Engineer: The target is a DUF1573 domain-containing protein from Cytophagales.

Target sequence: MKKLILIFAMAFTAFAVQAQNETEKATTEKEEVKGPVITFDETEKDFGEITQGTKVEHTFKFTNTGTEVLRISNVAATCGCTVPKWPKEPVAPGKTGEIKVSFNSAGKMGKQRSVVRIYSNASEPIEKVTLISNVTKSGK

Starting antibody Fv, with heavy (HC) and light (LC) chains each numbered sequentially: VH: QVQLVQSGAEVKKPGASVKVSCKASGYTFTKYDINWVRQAPGQGLEWMGEISPKSGSAYYDEKFQGRVTMTRDTSISTAYMELSRLRSDDTAVYYCARPASPHEMDFAYWGQGTTVTVSS VL: DIQMTQSPSFLSASVGDRVTITCRASQSIFDFLAWYQQKPEKAPKRLIYKASTLQSGVPSRFSGSGSGTEFTLTISSLQPEDFATYYCQQGNDEPLTFGQGTKLEIK

Predicted complex (target, then binder):
Amino acid sequence: MKKLILIFAMAFTAFAVQAQNETEKATTEKEEVKGPVITFDETEKDFGEITQGTKVEHTFKFTNTGTEVLRISNVAATCGCTVPKWPKEPVAPGKTGEIKVSFNSAGKMGKQRSVVRIYSNASEPIEKVTLISNVTKSGK
Amino acid sequence: QVQLVQSGAEVKKPGASVKVSCKASGYTFTKYDINWVRQAPGQGLEWMGEISPKSGSAYYDEKFQGRVTMTRDTSISTAYMELSRLRSDDTAVYYCARPASPHEMDFAYWGQGTTVTVSS
Amino acid sequence: DIQMTQSPSFLSASVGDRVTITCRASQSIFDFLAWYQQKPEKAPKRLIYKASTLQSGVPSRFSGSGSGTEFTLTISSLQPEDFATYYCQQGNDEPLTFGQGTKLEIK
């Protein structure tokens, strides 16, 4: 990938601050994010085809990419999901955390999409990850 | 300025299929799910399903299972909804819609709508 | 599936009136409730999300309240441009579902 931002920063000797501010306003798609920010490595997990009655698990990993300490207050899941583990302690800027979720396919059939919501003090206070599966009987 | 621009009106006979397009602009197409919502004349809004443009995975309301296919072409930032075996009660305006953020499940941005008329 | 029931289906009111539209969910949707305004021949426009958060650019005479299963949209002083059909929508679980709508007409 081009080092456009790097070269720009190095090129400005006497007026770099002024030009950098104007260029940063005009060209960067990244906005400075104040406060805690949850950034997941992935936001969807597709288990594919699973046999009805199977219990499947997945761990969603995230980083606090914000500037302040992240505190998760709750993790809630829809229909057939449980969240056995999520960070109860604060997550400092630059540090990681994990959300461990399970899905029980008992009593389910066909395509399933379960929403897991993460409640926090983050700049976006409710984050969403999704579990996807296709539940069949014929896998016996 | 997020925009969703849909294909033009269609008139179809019962038993035919219709494919509606939704061209997205002003944002990164692969970051937000595209949802399809329809509205029969004089009726309310009815969610049909959604597609992830990143993965191409789609999820449909049960009442449309087997008749609807949602696809996308990421090279032209366009989502598609195809409804087959059309009936007269499929006459409606079909909308594409997008949430304000990836974690929301309601819609800040809407296409202009595509009228599909199914008549003999 | 979560059913959404709006009340009333039709409402006749005058400019300057305070109006309230209610929406009931068949099971708890917490605060995952949005309100839309739709004018004839136009796409819906989101007014409120997360039950009470006002969409940017929407006039402050619109407000939303409620949680769980019962929600209200209030317009504190009706303006001529507010005569439209209003829909609630739950965003808690798929399939996503809308109320049947409330048509607000000029008296």
């Amino acid at each position: 990938m081009k080092k456009l931002i790097l070269i720009f920063a190095m090129a400005f000797t006497a007026f770099a601050v002024q030009a950098q501010n104007e260029t940063e306003k005009a060209t960067t798609e990244k906005e400075e994010v104040k406060g805690p920010v949850i950034t997941f490595d992935e936001t969807e997990k597709d288990f594919g085809e699973i046999t009805q009655g199977t219990k499947v698990e997945h761990t969603f990993k995230f980083t606090n990419t914000g500037t302040e300490v992240l505190r998760i207050s709750n993790v809630a899941a829809t229909c057939g999901c449980t969240v056995p583990k999520w960070p109860k302690e604060p997550v400092a800027p630059g540090k990681t955390g994990e959300i461990k979720v399970s899905f029980n396919s008992a009593g389910k059939m066909g395509k399933q999409r379960s929403v897991v919501r993460i409640y926090s003090n983050a700049s976006e206070p409710i984050e969403k990850v999704t579990l996807i599966s296709n539940v069949t009987k014929s896998g016996k | 300025q997020v925009q969703l621009v849909q294909s033009g009106a269609e008139v179809k006979k019962p038993g035919a299929s219709v494919k509606v397009s939704c061209k997205a602009s002003g944002y990164t197409f692969t970051k937000y799910d595209i949802n399809w919502v329809r509205q029969a004349p004089g009726q309310g809004l009815e969610w049909m399903g959604e597609i992830s443009p990143k993965s191409g995975s789609a999820y449909y309301d049960e009442k449309f299972q087997g008749r609807v296919t949602m696809t996308r072409d990421t090279s032209i930032s366009t989502a598609y909804m195809e409804l087959s075996r059309l009936r007269s009660d499929d006459t409606a305006v079909y909308y594409c819609a997008r949430p304000a953020s990836p974690h929301e499940m309601d819609f800040a941005y809407w296409g202009q709508g595509t009228t599909v008329t199914v008549s003999s | 599936d979560i059913q959404m029931t709006q009340s009333p289906s039709f409402l006749s009111a005058s400019v300057g009136d305070r109006v309230t539209i209610t929406c009931r969910a068949s099971q708890s949707i917490f605060d995952f409730l949005a309100w839309y305004q739709q004018k004839p021949e136009k796409a819906p426009k989101r007014l409120i999300y997360k039950a009470s958060t006002l969409q940017s650019g929407v006039p402050s005479r619109f407000s939303g309240s409620g949680s769980g299963t019962e929600f209200t949209l209030t317009i504190s002083s009706l303006q001529p441009e507010d005569f439209a059909t209003y829909y609630c929508q739950q965003g808690n679980d798929e399939p996503l579902t809308f109320g049947q709508g409330t048509k607000l007409e000029i008296k």

Analyst: All structures and outcomes here are computed predictions, and none comes from an assay.

Engineer: The first trial is HC E50R, at a CDR-H2 glutamate that forms a salt bridge with target R113. What happens?

Analyst: Predicted affinity decreases sharply, so the starting design remains the reference. No reliable pose emerges. The reversed charge probably turns attraction to R113 into repulsion.

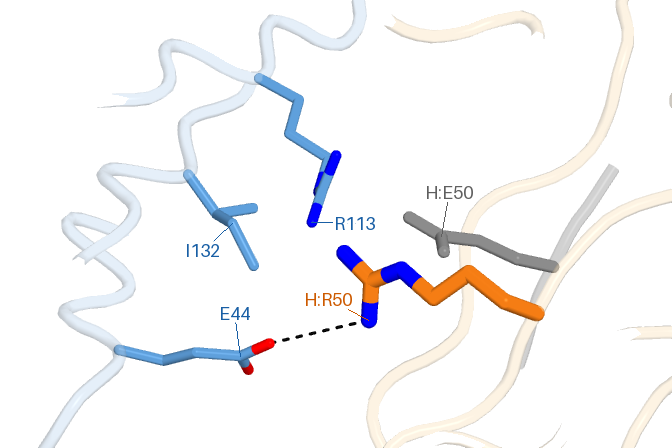
HC E50R near target E44, R113 and I132, with the old side chain gray, the new one orange and target residues blue. In every panel, a dashed line is a polar contact in that particular model; the discussion ignores those that don't recur across predictions.

Engineer: LC D93 in CDR-L3 rests against target T78. What about LC D93G?

Analyst: It underperforms in silico and is dropped. Its placement is uncertain, but glycine may give up the T78 contact and loosen the loop.

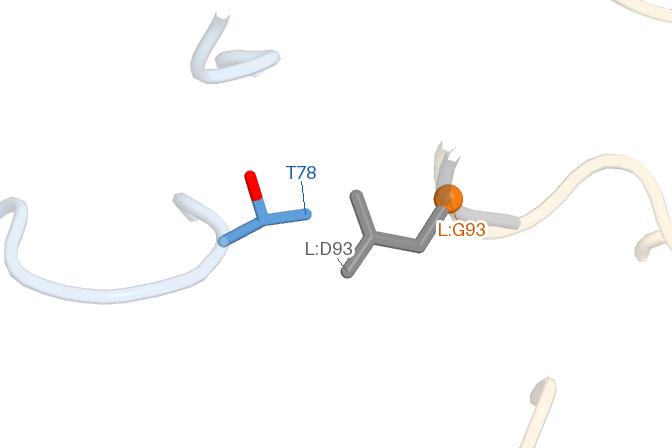
LC D93G laid onto the earlier pose, beside target T78.

Engineer: HC H103 in CDR-H3 lies against target E124 and hydrogen-bonds to it. How does HC H103L fare?

Analyst: It heavily underperforms the reference in silico. There is no dependable structure, though leucine's inability to form side-chain hydrogen bonds is a plausible cause.

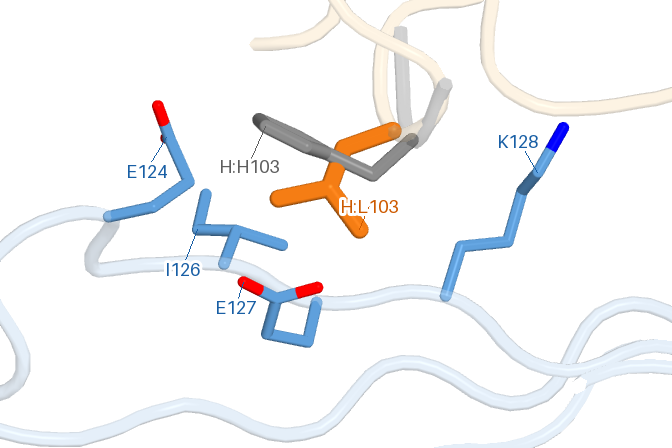
HC H103L laid onto the earlier pose, with target E124, I126, E127 and K128.

Engineer: And HC H103N, at that same E124 contact?

Analyst: Predicted affinity increases, making this the reference. The pose shifts: asparagine hydrogen-bonds to the backbone of target I126 and K128 and nestles against E127 and K128. The HC A58 backbone also gains a hydrogen bond to target K111. A small amide seems well suited to that strand's available backbone groups.

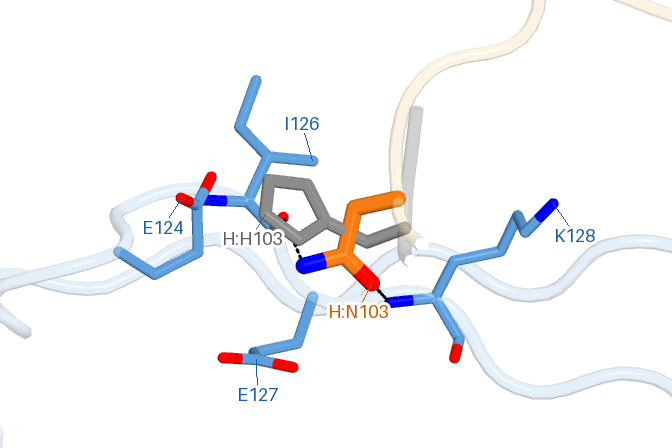
HC H103N with target E124, I126, E127 and K128.

Engineer: HC S55T/S57K changes CDR-H2 serines that graze target E44 and I132, respectively. The result?

Analyst: A large decrease in predicted affinity, so both serines stay. Added bulk or charge could be responsible, but without a trustworthy pose or separate swaps, neither change can be singled out.

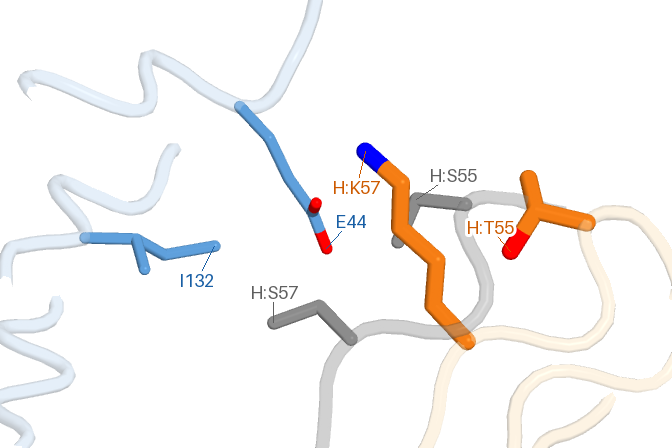
HC S55T/S57K with target E44 and I132.

Engineer: LC F32 in CDR-L1 sits against target R117 and I126. What does LC F32P do?

Analyst: It underperforms by a wide margin in silico and is set aside. The binding mode is unresolved. Proline removes the aromatic surface and may also distort the loop.

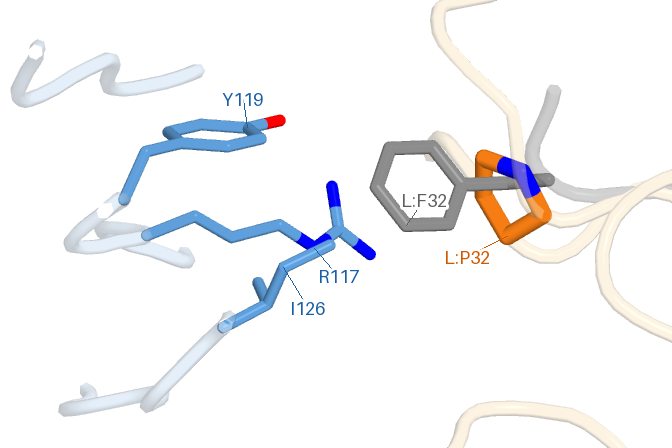
LC F32P laid onto the earlier pose, with target R117, Y119 and I126.

Engineer: How about HC E50D/LC F32L, changing both the bridge to target R113 and that ring against R117 and I126?

Analyst: Predicted affinity falls steeply, and the reference holds. No convincing pose is found. Both swaps keep the general chemistry but reduce size, so reach may matter at either site.

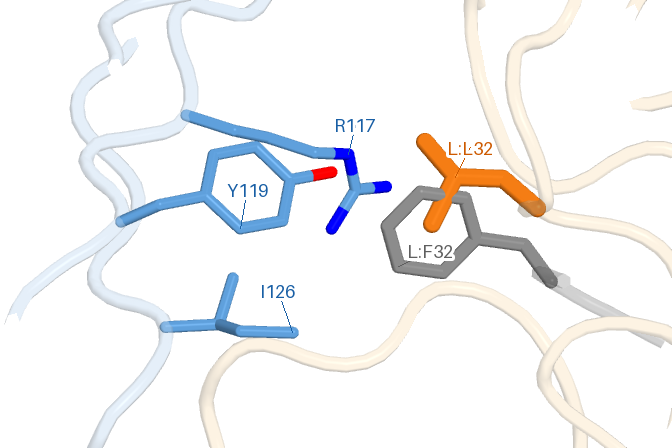
LC F32L with target R117, Y119 and I126.

Engineer: LC N92 in CDR-L3 hydrogen-bonds to target R117 through both backbone and side chain. What follows from LC N92W?

Analyst: This variant outperforms in silico and becomes the reference. Tryptophan keeps the backbone bond and lies against target T78 and R117, while the bond from HC A58 to target K111 disappears. The broad ring probably offers more through packing than the amide does through hydrogen bonding.

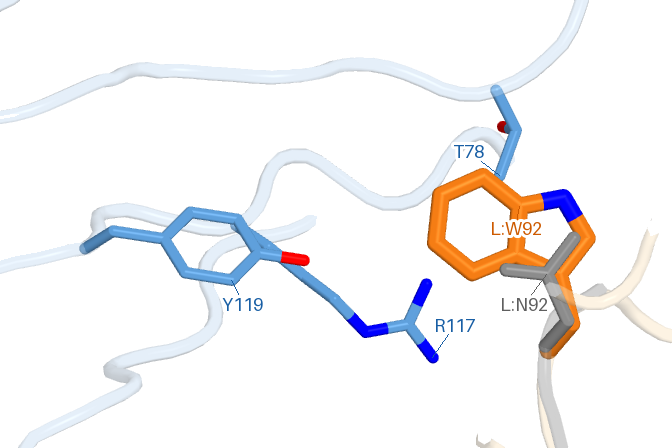
LC N92W with target T78, R117 and Y119.

Engineer: Nearby, LC E94 leans on target R113 and forms a salt bridge with it. What about LC E94T?

Analyst: Predicted affinity is essentially unchanged, so glutamate stays. Threonine only brushes R113, while HC E50 gains packing against that arginine, which may compensate.

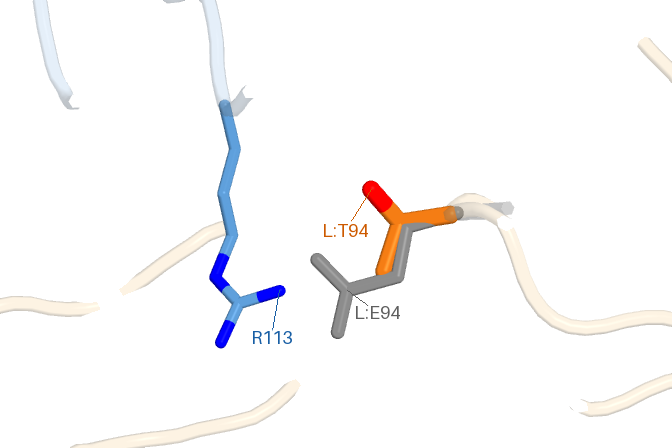
LC E94T with target R113.

Engineer: And LC D93Q, where aspartate touches target T78?

Analyst: It roughly ties with the reference in silico and is not adopted. Glutamine also meets T78. Taken with the glycine result, this suggests that having a side chain matters more here than having a charge.

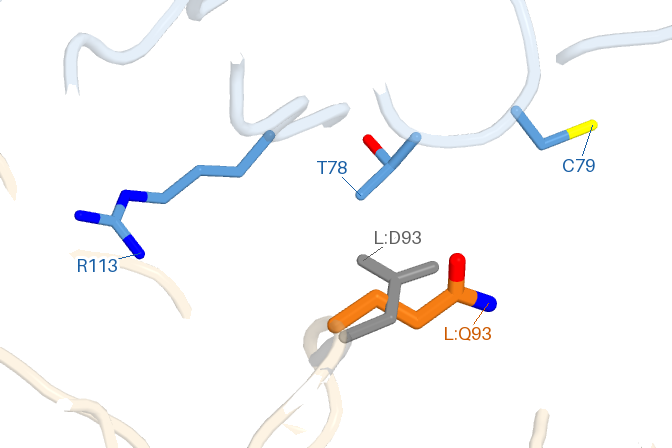
LC D93Q with target T78, C79 and R113.

Engineer: LC F32 now contacts target R117, while LC W92 covers T78 and R117 and makes its backbone bond. How does LC F32Q/W92Q compare?

Analyst: It greatly underperforms in silico, so both rings remain. The complex cannot be placed reliably. Lost aromatic packing around R117 is a likely reason, though each swap's share is unknown.

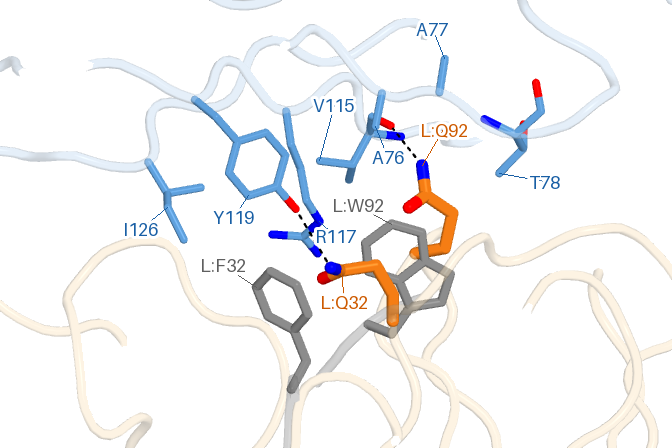
LC F32Q/W92Q with target residues including T78, V115, R117, Y119 and I126.

Engineer: HC K31R/LC W92Q pairs that tryptophan swap with one in CDR-H1, where lysine has no consistent target contact. What then?

Analyst: Predicted affinity decreases markedly, and neither is kept. Again the pose is uncertain. Suspicion falls on losing tryptophan, since it is the residue at the interface, but an effect of the new arginine cannot be excluded.

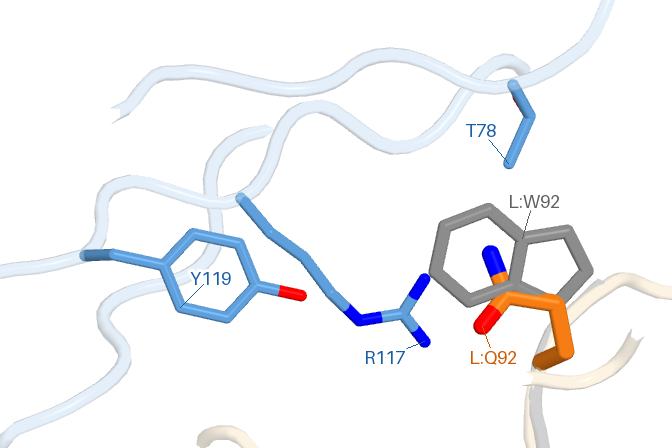
LC W92Q laid onto the earlier pose, with target T78, R117 and Y119.

Engineer: HC S101 in CDR-H3 skims target E124, and the LC G91 backbone in CDR-L3 hydrogen-bonds to target R117. What does HC S101P/LC G91W give?

Analyst: It underperforms badly in silico, leaving the reference as it is. Both contacts persist, and HC D33 gains a salt bridge to target K128. However, HC N103 loses its packing with E127 and its bond to the K128 backbone, and HC M105 no longer rests on K128. Either swap might be disturbing how CDR-H3 meets that strand.

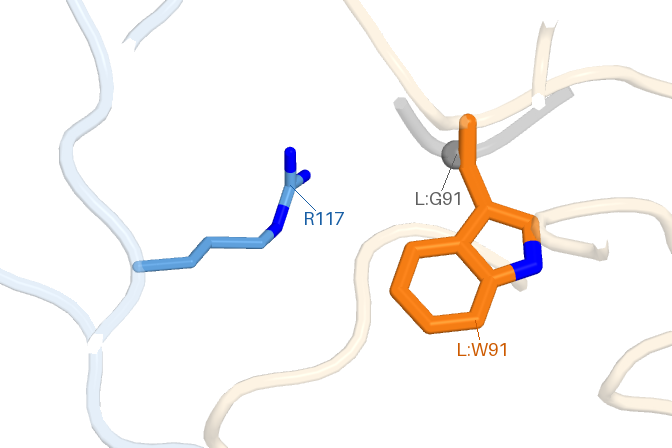
LC G91W with target R117.

Engineer: HC S52 in CDR-H2 makes only marginal contact with target E44. How does HC S52N do?

Analyst: Predicted affinity increases, and the swap joins the reference. Asparagine hydrogen-bonds to E44, probably because its longer side chain brings a donor within reach of the carboxylate.

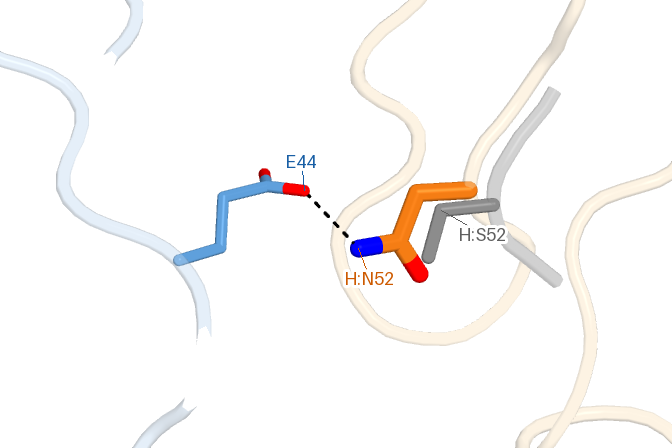
HC S52N with target E44.

Engineer: HC S57 lightly touches target E44 and I132, and LC D93 still sits on target T78. What about HC S57N/LC D93I?

Analyst: The pair outperforms in silico, and both carry forward. Asparagine hydrogen-bonds to target E44 and D46, while isoleucine keeps the T78 contact. The new bonds are a plausible explanation, but neither swap is isolated, so the gain belongs to the pair.

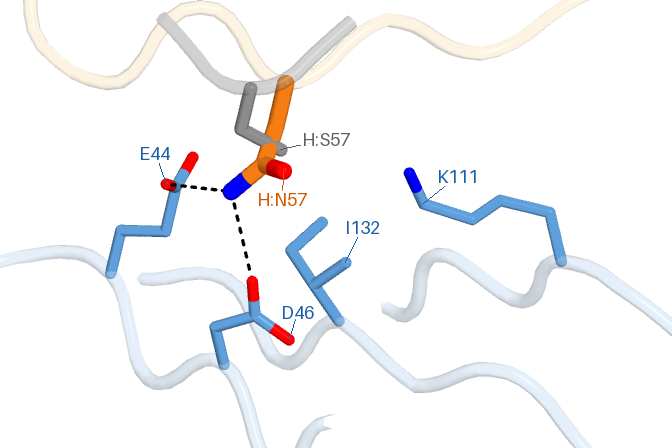
HC S57N with target E44, D46, K111 and I132.

Engineer: What happens with HC N57D, at the asparagine now bonded to target E44 and D46?

Analyst: Predicted affinity decreases substantially, so asparagine stays. In a shifted pose, aspartate forms a salt bridge with target K111 and touches I132, and the HC A58 backbone regains its K111 bond. But the new charge lies close to target D46, HC D33 approaches the likewise negative target E44, and HC S55 loses its hydrogen bond to E44. Repulsion and lost hydrogen bonds probably outweigh the gains.

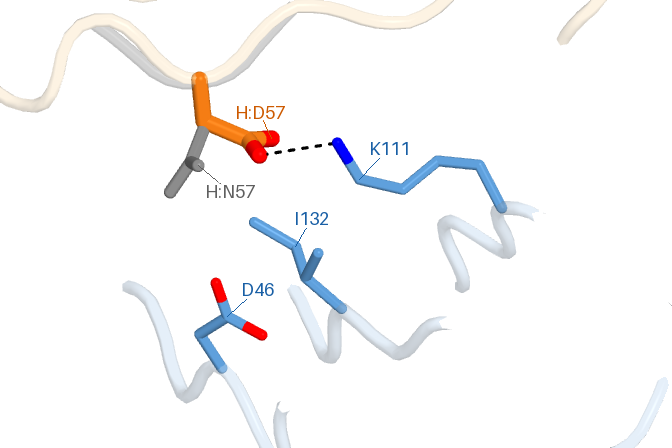
HC N57D, with the old binder laid onto the new pose, near target D46, K111 and I132.

Engineer: Which variant ranks highest overall?

Analyst: The one carrying HC S52N/S57N/H103N and LC N92W/D93I. It far outperforms the start in silico, and its interface is modelled with confidence.

Its sequence: VH: QVQLVQSGAEVKKPGASVKVSCKASGYTFTKYDINWVRQAPGQGLEWMGEINPKSGNAYYDEKFQGRVTMTRDTSISTAYMELSRLRSDDTAVYYCARPASPNEMDFAYWGQGTTVTVSS VL: DIQMTQSPSFLSASVGDRVTITCRASQSIFDFLAWYQQKPEKAPKRLIYKASTLQSGVPSRFSGSGSGTEFTLTISSLQPEDFATYYCQQGWIEPLTFGQGTKLEIK

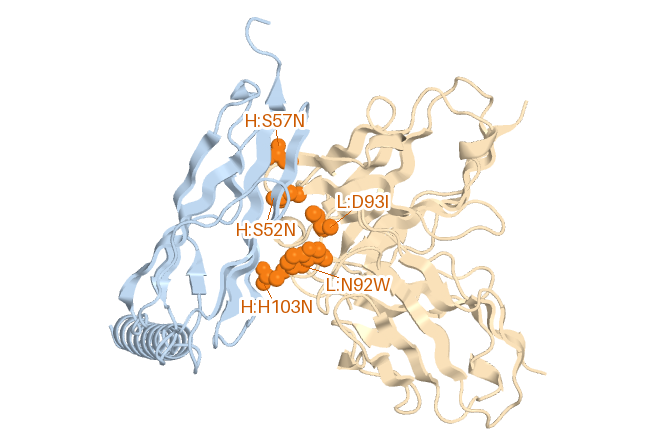
The whole final complex, with the target pale blue, the binder pale orange and side chains that differ from the start as orange spheres.

Engineer: What does this target want from a binder?

Analyst: The predictions favor neutral hydrogen-bond donors facing acidic target E44 and D46, supplied by HC N52, S55 and N57. Target R113 takes acidic partners, HC D33, HC E50 and LC E94, although the last can become threonine at no evident cost. HC Y59 lies along target K111 to R113.

At target I126 to K128, they favor asparagine at HC 103 to bond with the backbone, with HC M105 packing against V115 and K128. Around target R117, they favor aromatic LC F32 and W92, plus backbone bonds from LC G91 and W92. LC 93 accepts varied side chains against target T78.

The predictions argue against arginine at HC 50, aspartate at HC 57, leucine at HC 103, proline at LC 32 and glycine at LC 93. Shortening HC E50, trading the LC rings for smaller side chains, HC S55T/S57K and HC S101P/LC G91W also look unfavorable, though that evidence comes only from paired swaps.